# Substitutions in a minibinder against a pyridoxamine 5'-phosphate oxidase family protein

The binder covered a patch of strands, loops and a short helical stretch on a pyridoxamine 5'-phosphate oxidase family protein from an Opitutaceae bacterium. All structures were computer models, and effects on binding were predicted from them, not measured.

Target sequence: MNENQIEKLHGLLKDFSTVMLVTMDDGESHARPMAVAHVDENTDLWLFTSRDSAKVREIKADTRVQVLGQEGWANCVVLAGHAQVVDDRAKIRELWKPALKAWFPDGAEDQNIMLLYIKGERAEYWDSTGMNRFSYLYQTIKAVATGTTPKIREGDQHGTVTLAQPVRAAVDPSI

Starting binder, 76 residues: SPANDFKQGVALFIDRWDTLLENPALARKKYKAMKKMYKELLKQAKSKKEKKKVRNDNKIFEALYAANKAEAKRRQ

The two are predicted to dock like this:
Amino acid sequence: MNENQIEKLHGLLKDFSTVMLVTMDDGESHARPMAVAHVDENTDLWLFTSRDSAKVREIKADTRVQVLGQEGWANCVVLAGHAQVVDDRAKIRELWKPALKAWFPDGAEDQNIMLLYIKGERAEYWDSTGMNRFSYLYQTIKAVATGTTPKIREGDQHGTVTLAQPVRAAVDPSI
Amino acid sequence: SPANDFKQGVALFIDRWDTLLENPALARKKYKAMKKMYKELLKQAKSKKEKKKVRNDNKIFEALYAANKAEAKRRQ
């Protein structure tokens, strides 16, 4: 695993208050925005959901998901992994915030609150904040001048990361 | 932040879209809760930029509620 890329991915994910969650339903993909509850240090995601939402049924039938995040033009993440529906009152209380009261008037004990735990297995990201944008532009200009394909430094502006391990080193879904 | 909190509220409305189609009274209740949230978050926002984000997202939310309400009425 590349610790620099994981740190980049974590930083990007923490900036998204909502993400698009893509689920599978009998061979068709469905997508909707989801409220991000928390981003773990290992880049796993916790999303708020309602018990009666259609996606809960879809995830139970097929746990494969994608998460798409975008902030502005340049900060993007595509994460693929597996989702688990979590009804853990202690975790919900831990992640609770007052703004949710509009939707869950009984607070953290509201039985309609559930969580989705997203175990990321592979991610691709784009990060063009700061000085790395100029590095990308320079590589593009150089490639045109030399007739070669631009090289984007892996991990700085663009990267792919394998996050999950094979089943033998499997993730604890209770986290 | 107030803008992020409001945006999450919009996502939660969408999360329950089908339930709200089937229950217009519940949809109206959630709409009123979002209006109250909007006013409070607008007061909490510290910059003109953040206030503008909250206002723009509220315009989107109003359109979403109108679409949900219209579709629910068509199904009656």

The binder's first helix ran from the target's Ser17 and Lys97, across Pro33 to Ala35, toward Ser50 and Lys55. Its second helix lay against the target's Ala102 and Trp103. Each round altered the parent, meaning the best design up to that point.

## Round 1: K30Y/M37Y

K30Y/M37Y left predicted binding about where it was, and the starting design remained the parent. In the binder's second helix, Lys30 had touched target Trp103 and hydrogen-bonded to its backbone, while Met37 had rested on Ala102. The variant could not be placed reliably, so whether the tyrosines replaced those contacts was unclear.

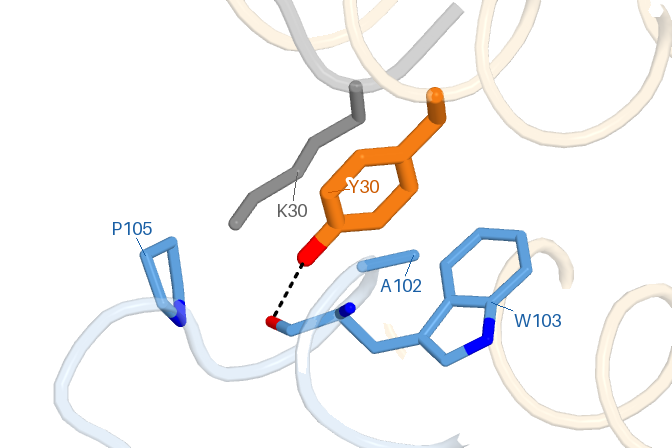
K30Y near target Ala102, Trp103 and Pro105, with the old side chain gray, the new one orange and target residues blue. Each close-up shows one of several predicted models, with close polar atoms joined by dashes; the text follows the consensus of the predictions, so the two can differ.

## Round 2: F13I/D18F

For the F13I/D18F variant, the computed strength of binding shrank, and the pair was dropped. On the first helix, binder Phe13 had packed against target Trp103, whereas Asp18 only grazed Ala54. Losing an aromatic partner for the tryptophan may have mattered, but the new pose was uncertain and the substitutions were not tested separately.

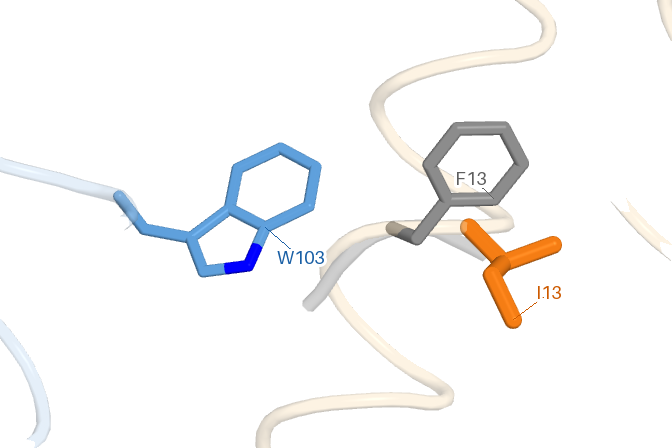
F13I beside target Trp103, with the variant laid onto the earlier design's pose.

## Round 3: L12I

The modelled interaction made by the L12I variant kept roughly the parent's strength, so the parent stayed. Binder Leu12 had lain against target Trp103 and Phe104. Isoleucine is equally large and similarly hydrophobic, which would fit a neutral result, though no dependable pose emerged to show its contacts.

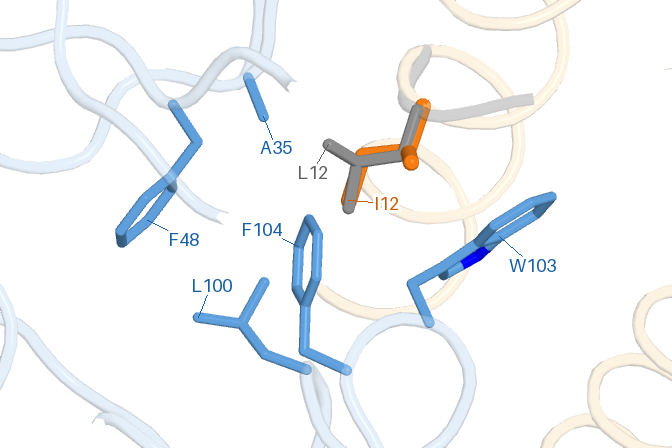
L12I among target Ala35, Phe48, Leu100, Trp103 and Phe104.

## Round 4: N4D

The predicted affinity conferred by N4D exceeded the parent's, and the variant became the new parent. Binder residue 4 touched target Ser17 both before and after, so the contacts did not explain the gain. One possibility was that a negative charge near the start of the first helix stabilized it.

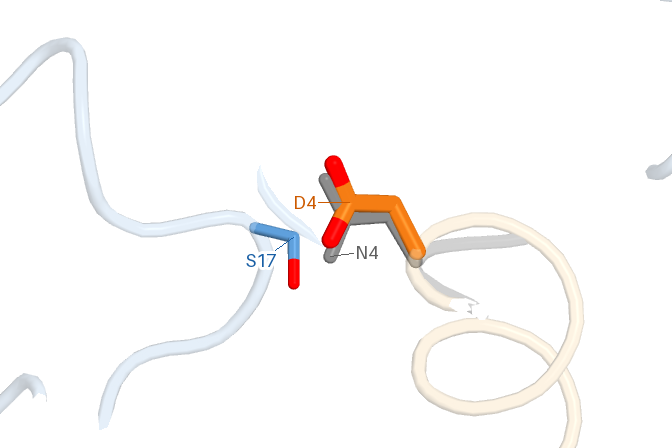
N4D next to target Ser17.

## Round 5: K7E/I14P

Judged against the parent, the K7E/I14P variant's modelled hold was far looser, and it was discarded. Binder Lys7 had leaned on target Thr18, and Ile14 on Pro33. Proline lacks the backbone hydrogen that a helix needs and could have kinked the main binding helix. With no trustworthy pose, however, the charge reversal could not be excluded as a cause.

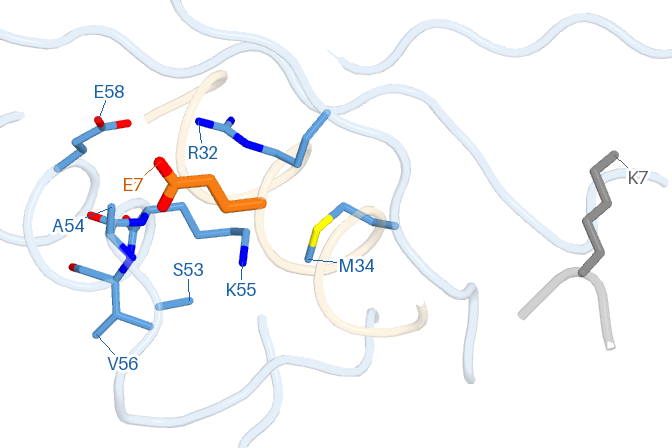
K7E, with the variant laid onto the earlier design's pose, near target Arg32, Met34, Lys55 and Glu58.

## Round 6: Q8H/A33T

The Q8H/A33T variant was expected to bind much less avidly than the parent and was set aside. Binder Gln8 had hydrogen-bonded to target Lys97 and the backbone of Ser17 and Val36, while Ala33 sat against Ala102. A rigid histidine might not reproduce the amide's bonds, and threonine might crowd Ala102. The pose was too doubtful to decide between these ideas.

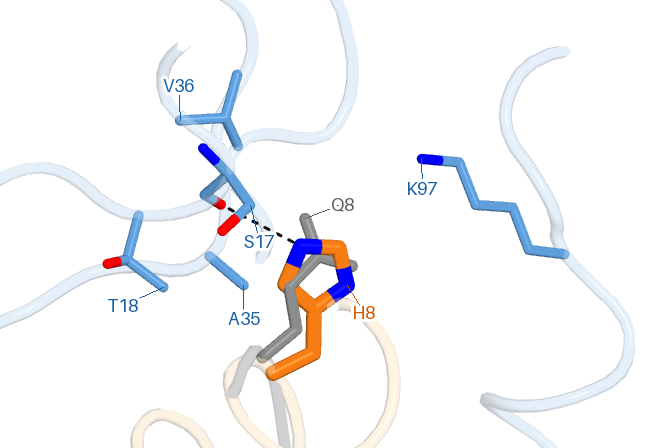
Q8H among target Ser17, Thr18, Ala35, Val36 and Lys97.

## Round 7: G9L

G9L improved predicted binding by a large margin and was carried forward. Binder Gly9 had offered only a backbone hydrogen bond to target Trp103. Leucine kept that bond and packed against Ala99, Ala102 and Trp103, while binder Leu12 gained contact with Phe48 and Asp5 with Lys97. The new side chain probably filled a hydrophobic space that glycine had left empty, and it may also have steadied the helix.

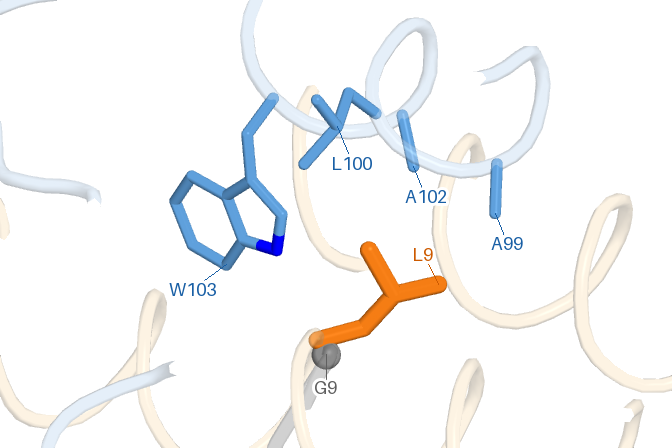
G9L against target Ala99, Leu100, Ala102 and Trp103.

## Round 8: Q8S/R16D

For the Q8S/R16D variant, binding was computed to weaken, and the parent was retained. Of the hydrogen bonds made by binder Gln8, the shorter serine kept only that to the target's Ser17 backbone. Asp16 bonded to Ser50 and Trp103 but gave up the salt bridge from Arg16 to Asp52, putting like charges near each other. Binder Leu9 also lost its backbone bond to Trp103. Either substitution could have been responsible.

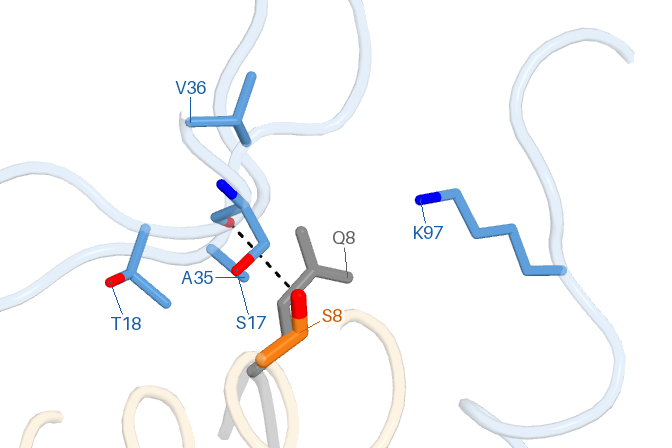
Q8S among target Ser17, Thr18, Ala35, Val36 and Lys97.

## Round 9: A11L

The predicted interaction made by the A11L variant lost much of the parent's strength, and Ala11 stayed. The alanine had touched target Met34, and leucine reached Pro33 and Ala35 as well. Yet binder Asp4, Asp5 and Lys7 lost their packing on Ser17, Lys97 and Thr18, respectively. The larger side chain seemed to act as a wedge, lifting the start of the helix.

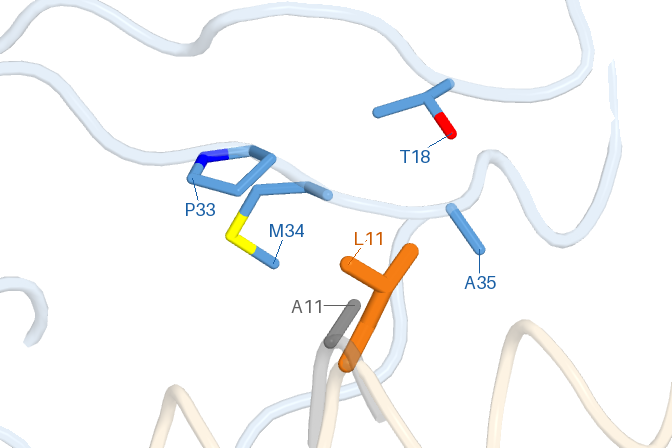
A11L beside target Thr18, Pro33, Met34 and Ala35.

## Round 10: D5N/D15T

The modelled affinity conferred by D5N/D15T trailed the parent's by a wide margin, so neither substitution was kept. Binder Asp5 had formed a salt bridge with target Lys97, which asparagine only brushed. Asp15 had paired with Lys55 and hydrogen-bonded to Thr49, Ser50 and Ser53. Threonine instead lay against Pro33, Met34 and Ala35, suggesting that the binder had shifted. Removing the charged anchors probably caused the loss, though their shares were unknown.

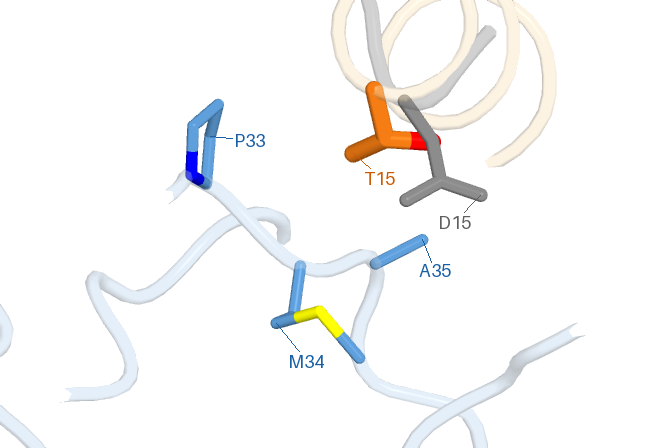
D15T near target Pro33, Met34 and Ala35, with the old binder laid onto the new pose.

## Round 11: Q8L/L9F

Compared with the parent, the Q8L/L9F variant's predicted hold was much looser, and it went no further. Leucine could not supply the side-chain hydrogen bonds of binder Gln8. Phenylalanine may also have been too bulky for the space Leu9 occupied by target Ala99, Ala102 and Trp103. Both remained conjectures, since the model settled on no clear placement.

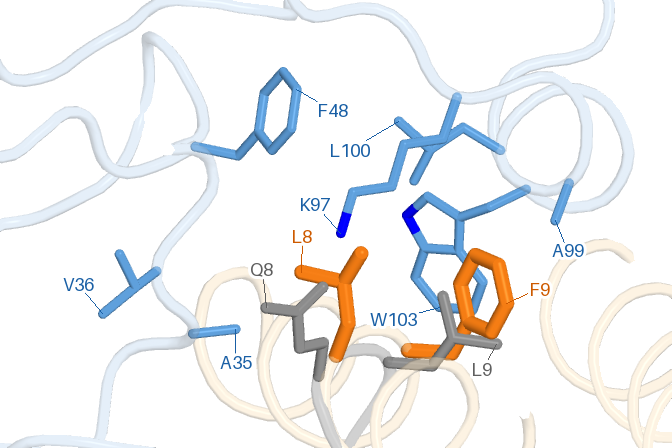
Q8L/L9F among target Ala35, Val36, Phe48, Lys97, Ala99, Leu100 and Trp103.

## Round 12: L12I/K30R

The L12I/K30R variant was predicted to bind more avidly than the parent and took its place. Binder Ile12 kept contact with target Trp103 but lost Phe48 and Phe104, and Asp15 shed some hydrogen bonds. Arg30 still packed on Trp103, added Pro105, and bonded to the backbone of Ala102 instead of Trp103. The arginine's broader contact may have helped. L12I alone had been neutral, but on an earlier parent, so the credit could not be assigned.

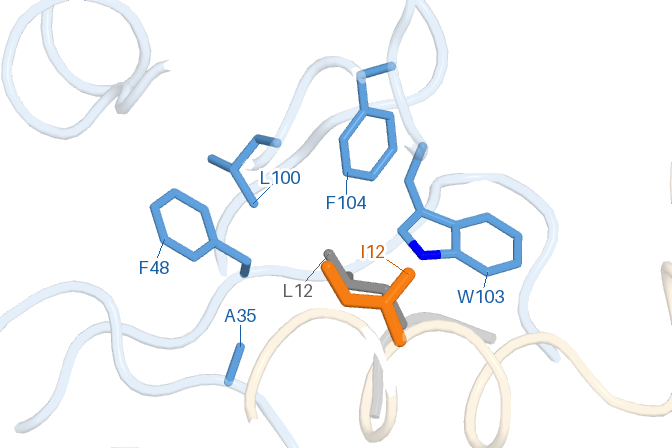
L12I among target Ala35, Phe48, Leu100, Trp103 and Phe104.

## Round 13: F13L

F13L sharply worsened computed binding and was rejected. Binder residue 13 still touched target Trp103, and the small changes elsewhere hardly explained so large a drop. Because this substitution came alone, it pointed to a need for phenylalanine's particular shape, perhaps a flat ring to meet the tryptophan.

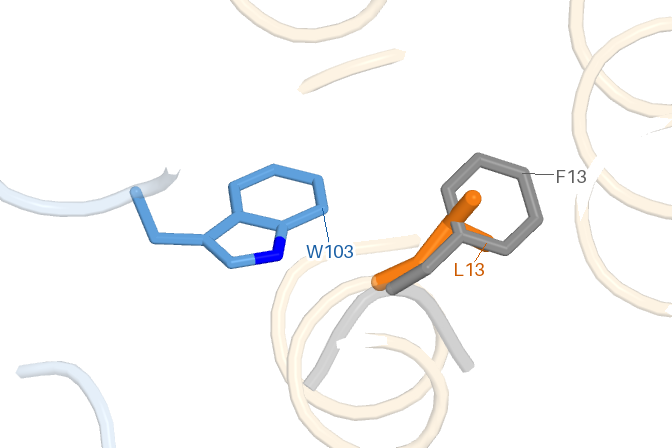
F13L beside target Trp103.

## Round 14: F13Y/R30L

For the F13Y/R30L variant, the predicted strength of binding fell steeply, leaving the parent unchanged. Binder Tyr13 and Leu30 both touched target Trp103, but leucine lacked the arginine's bond to Ala102 and its contact with Pro105. Binder Arg16 and Leu20 also stopped packing on Trp103. Keeping a ring at position 13 was not enough here, and the added hydroxyl, the missing arginine or both may have been costly.

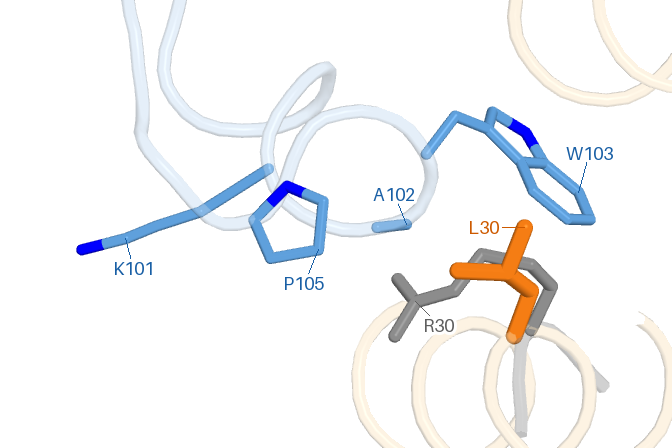
R30L near target Lys101, Ala102, Trp103 and Pro105.

## Round 15: F13V/T19R

The interaction modelled for the F13V/T19R variant was far weaker than the parent's, and the pair was abandoned. Binder Phe13 had packed on target Trp103, and Thr19 on Asp52. Arginine could in principle pair with that aspartate, but no reliable pose was available to check. The loss was consistent with the other replacements of Phe13, without isolating valine as the cause.

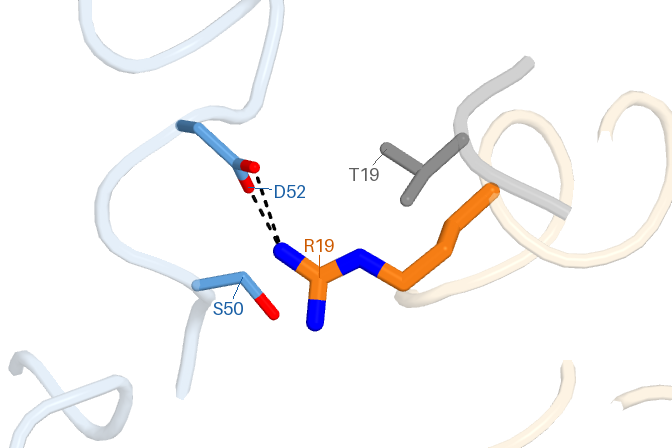
T19R near target Ser50 and Asp52.

## Round 16: R16F/L64R

The affinity computed for R16F/L64R surpassed the parent's, and both substitutions were adopted. Binder Phe16 gave up the arginine's salt bridge to target Asp52, kept Ser50 and Trp103, and added Phe104. Binder Ile12 gained Ala35 and Phe104, and Asp15 regained its bond to the Ser50 backbone. Residue 64, in the third helix, had no persistent target contact in either form. A fuller aromatic cluster was the likelier explanation, although R16F was never tested alone.

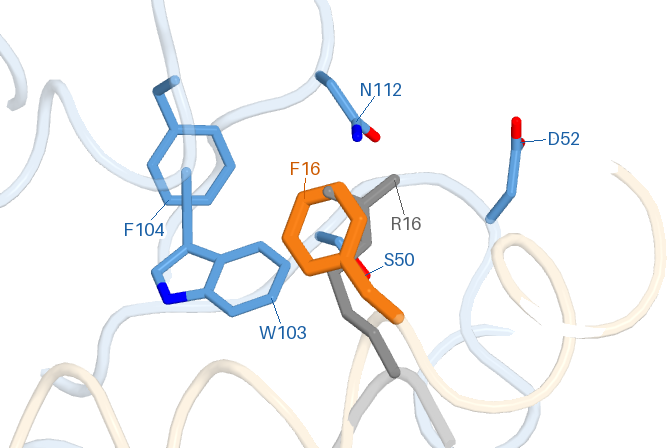
R16F among target Ser50, Asp52, Trp103, Phe104 and Asn112.

## Round 17: Q8F/L9A

Against the parent, the Q8F/L9A variant's expected hold was far looser, and it was not kept. Phenylalanine removed the amide through which binder Gln8 bonded to target Ser17, Val36 and Lys97. Alanine probably left unfilled much of the space that Leu9 had occupied by Ala99, Leu100, Ala102 and Trp103. The variant's own contacts could not be established.

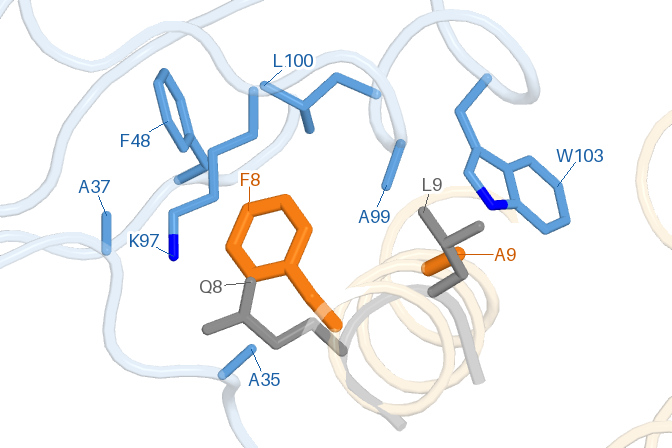
Q8F/L9A among target Ala35, Phe48, Lys97, Ala99, Leu100 and Trp103.

## Round 18: L9Y

The L9Y variant was predicted to bind far less avidly than the parent, so Leu9 remained. Binder Tyr9 touched target Ala99 and Leu100 but lost Ala102 and Trp103, including the backbone hydrogen bond. Binder Asp5 also lost its salt bridge with Lys97. The long, polar-tipped ring apparently did not fit where leucine had, and disturbed its neighbours.

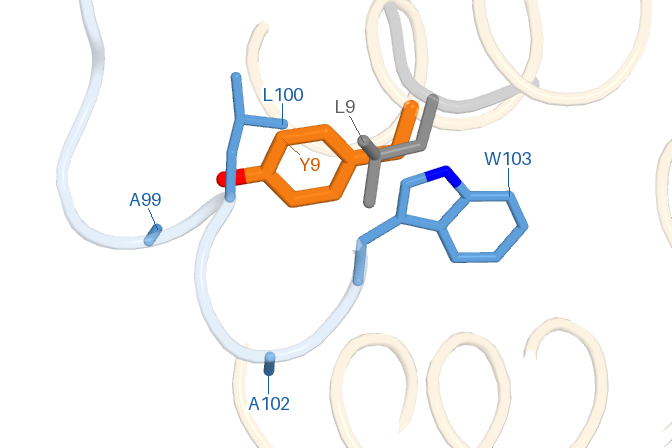
L9Y beside target Ala99, Leu100, Ala102 and Trp103.

## The resulting design

The best design came from round 16 and carried N4D/G9L/L12I/R16F/K30R/L64R. Its predicted binding was far better than that of the start, and its interface was modelled with confidence.

Final sequence: SPADDFKQLVAIFIDFWDTLLENPALARKRYKAMKKMYKELLKQAKSKKEKKKVRNDNKIFEARYAANKAEAKRRQ

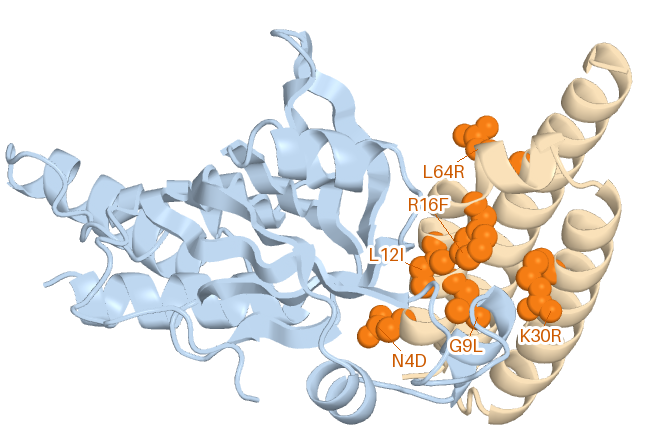
The whole final complex, with the target pale blue, the binder pale orange and side chains that differ from the start shown as orange spheres.

## What the target wanted from a binder

The predictions favored a closely fitted hydrophobic cluster around target Trp103. The clearest preferences were binder Leu9, which beat both glycine and tyrosine, and Phe13, for which every variant with a replacement fared worse. Leucine or isoleucine served at position 12. Phe16 and Arg30 extended the cluster toward target Phe104 and Pro105, though each arrived with another substitution.

Around that core, the models favored polar anchors on the binder: Gln8 reaching the target's Ser17 and Val36 backbone, Asp5 facing Lys97, and Asp15 facing Lys55 and Ser50. The evidence for these came from paired substitutions. Aspartate was also preferred to asparagine at position 4.

The predictions argued against bulk at binder position 11, large rings at position 9, loss of those polar anchors and, less directly, proline within the first helix. Extra contact helped only where the side chain appeared to fit without displacing the rest of the interface.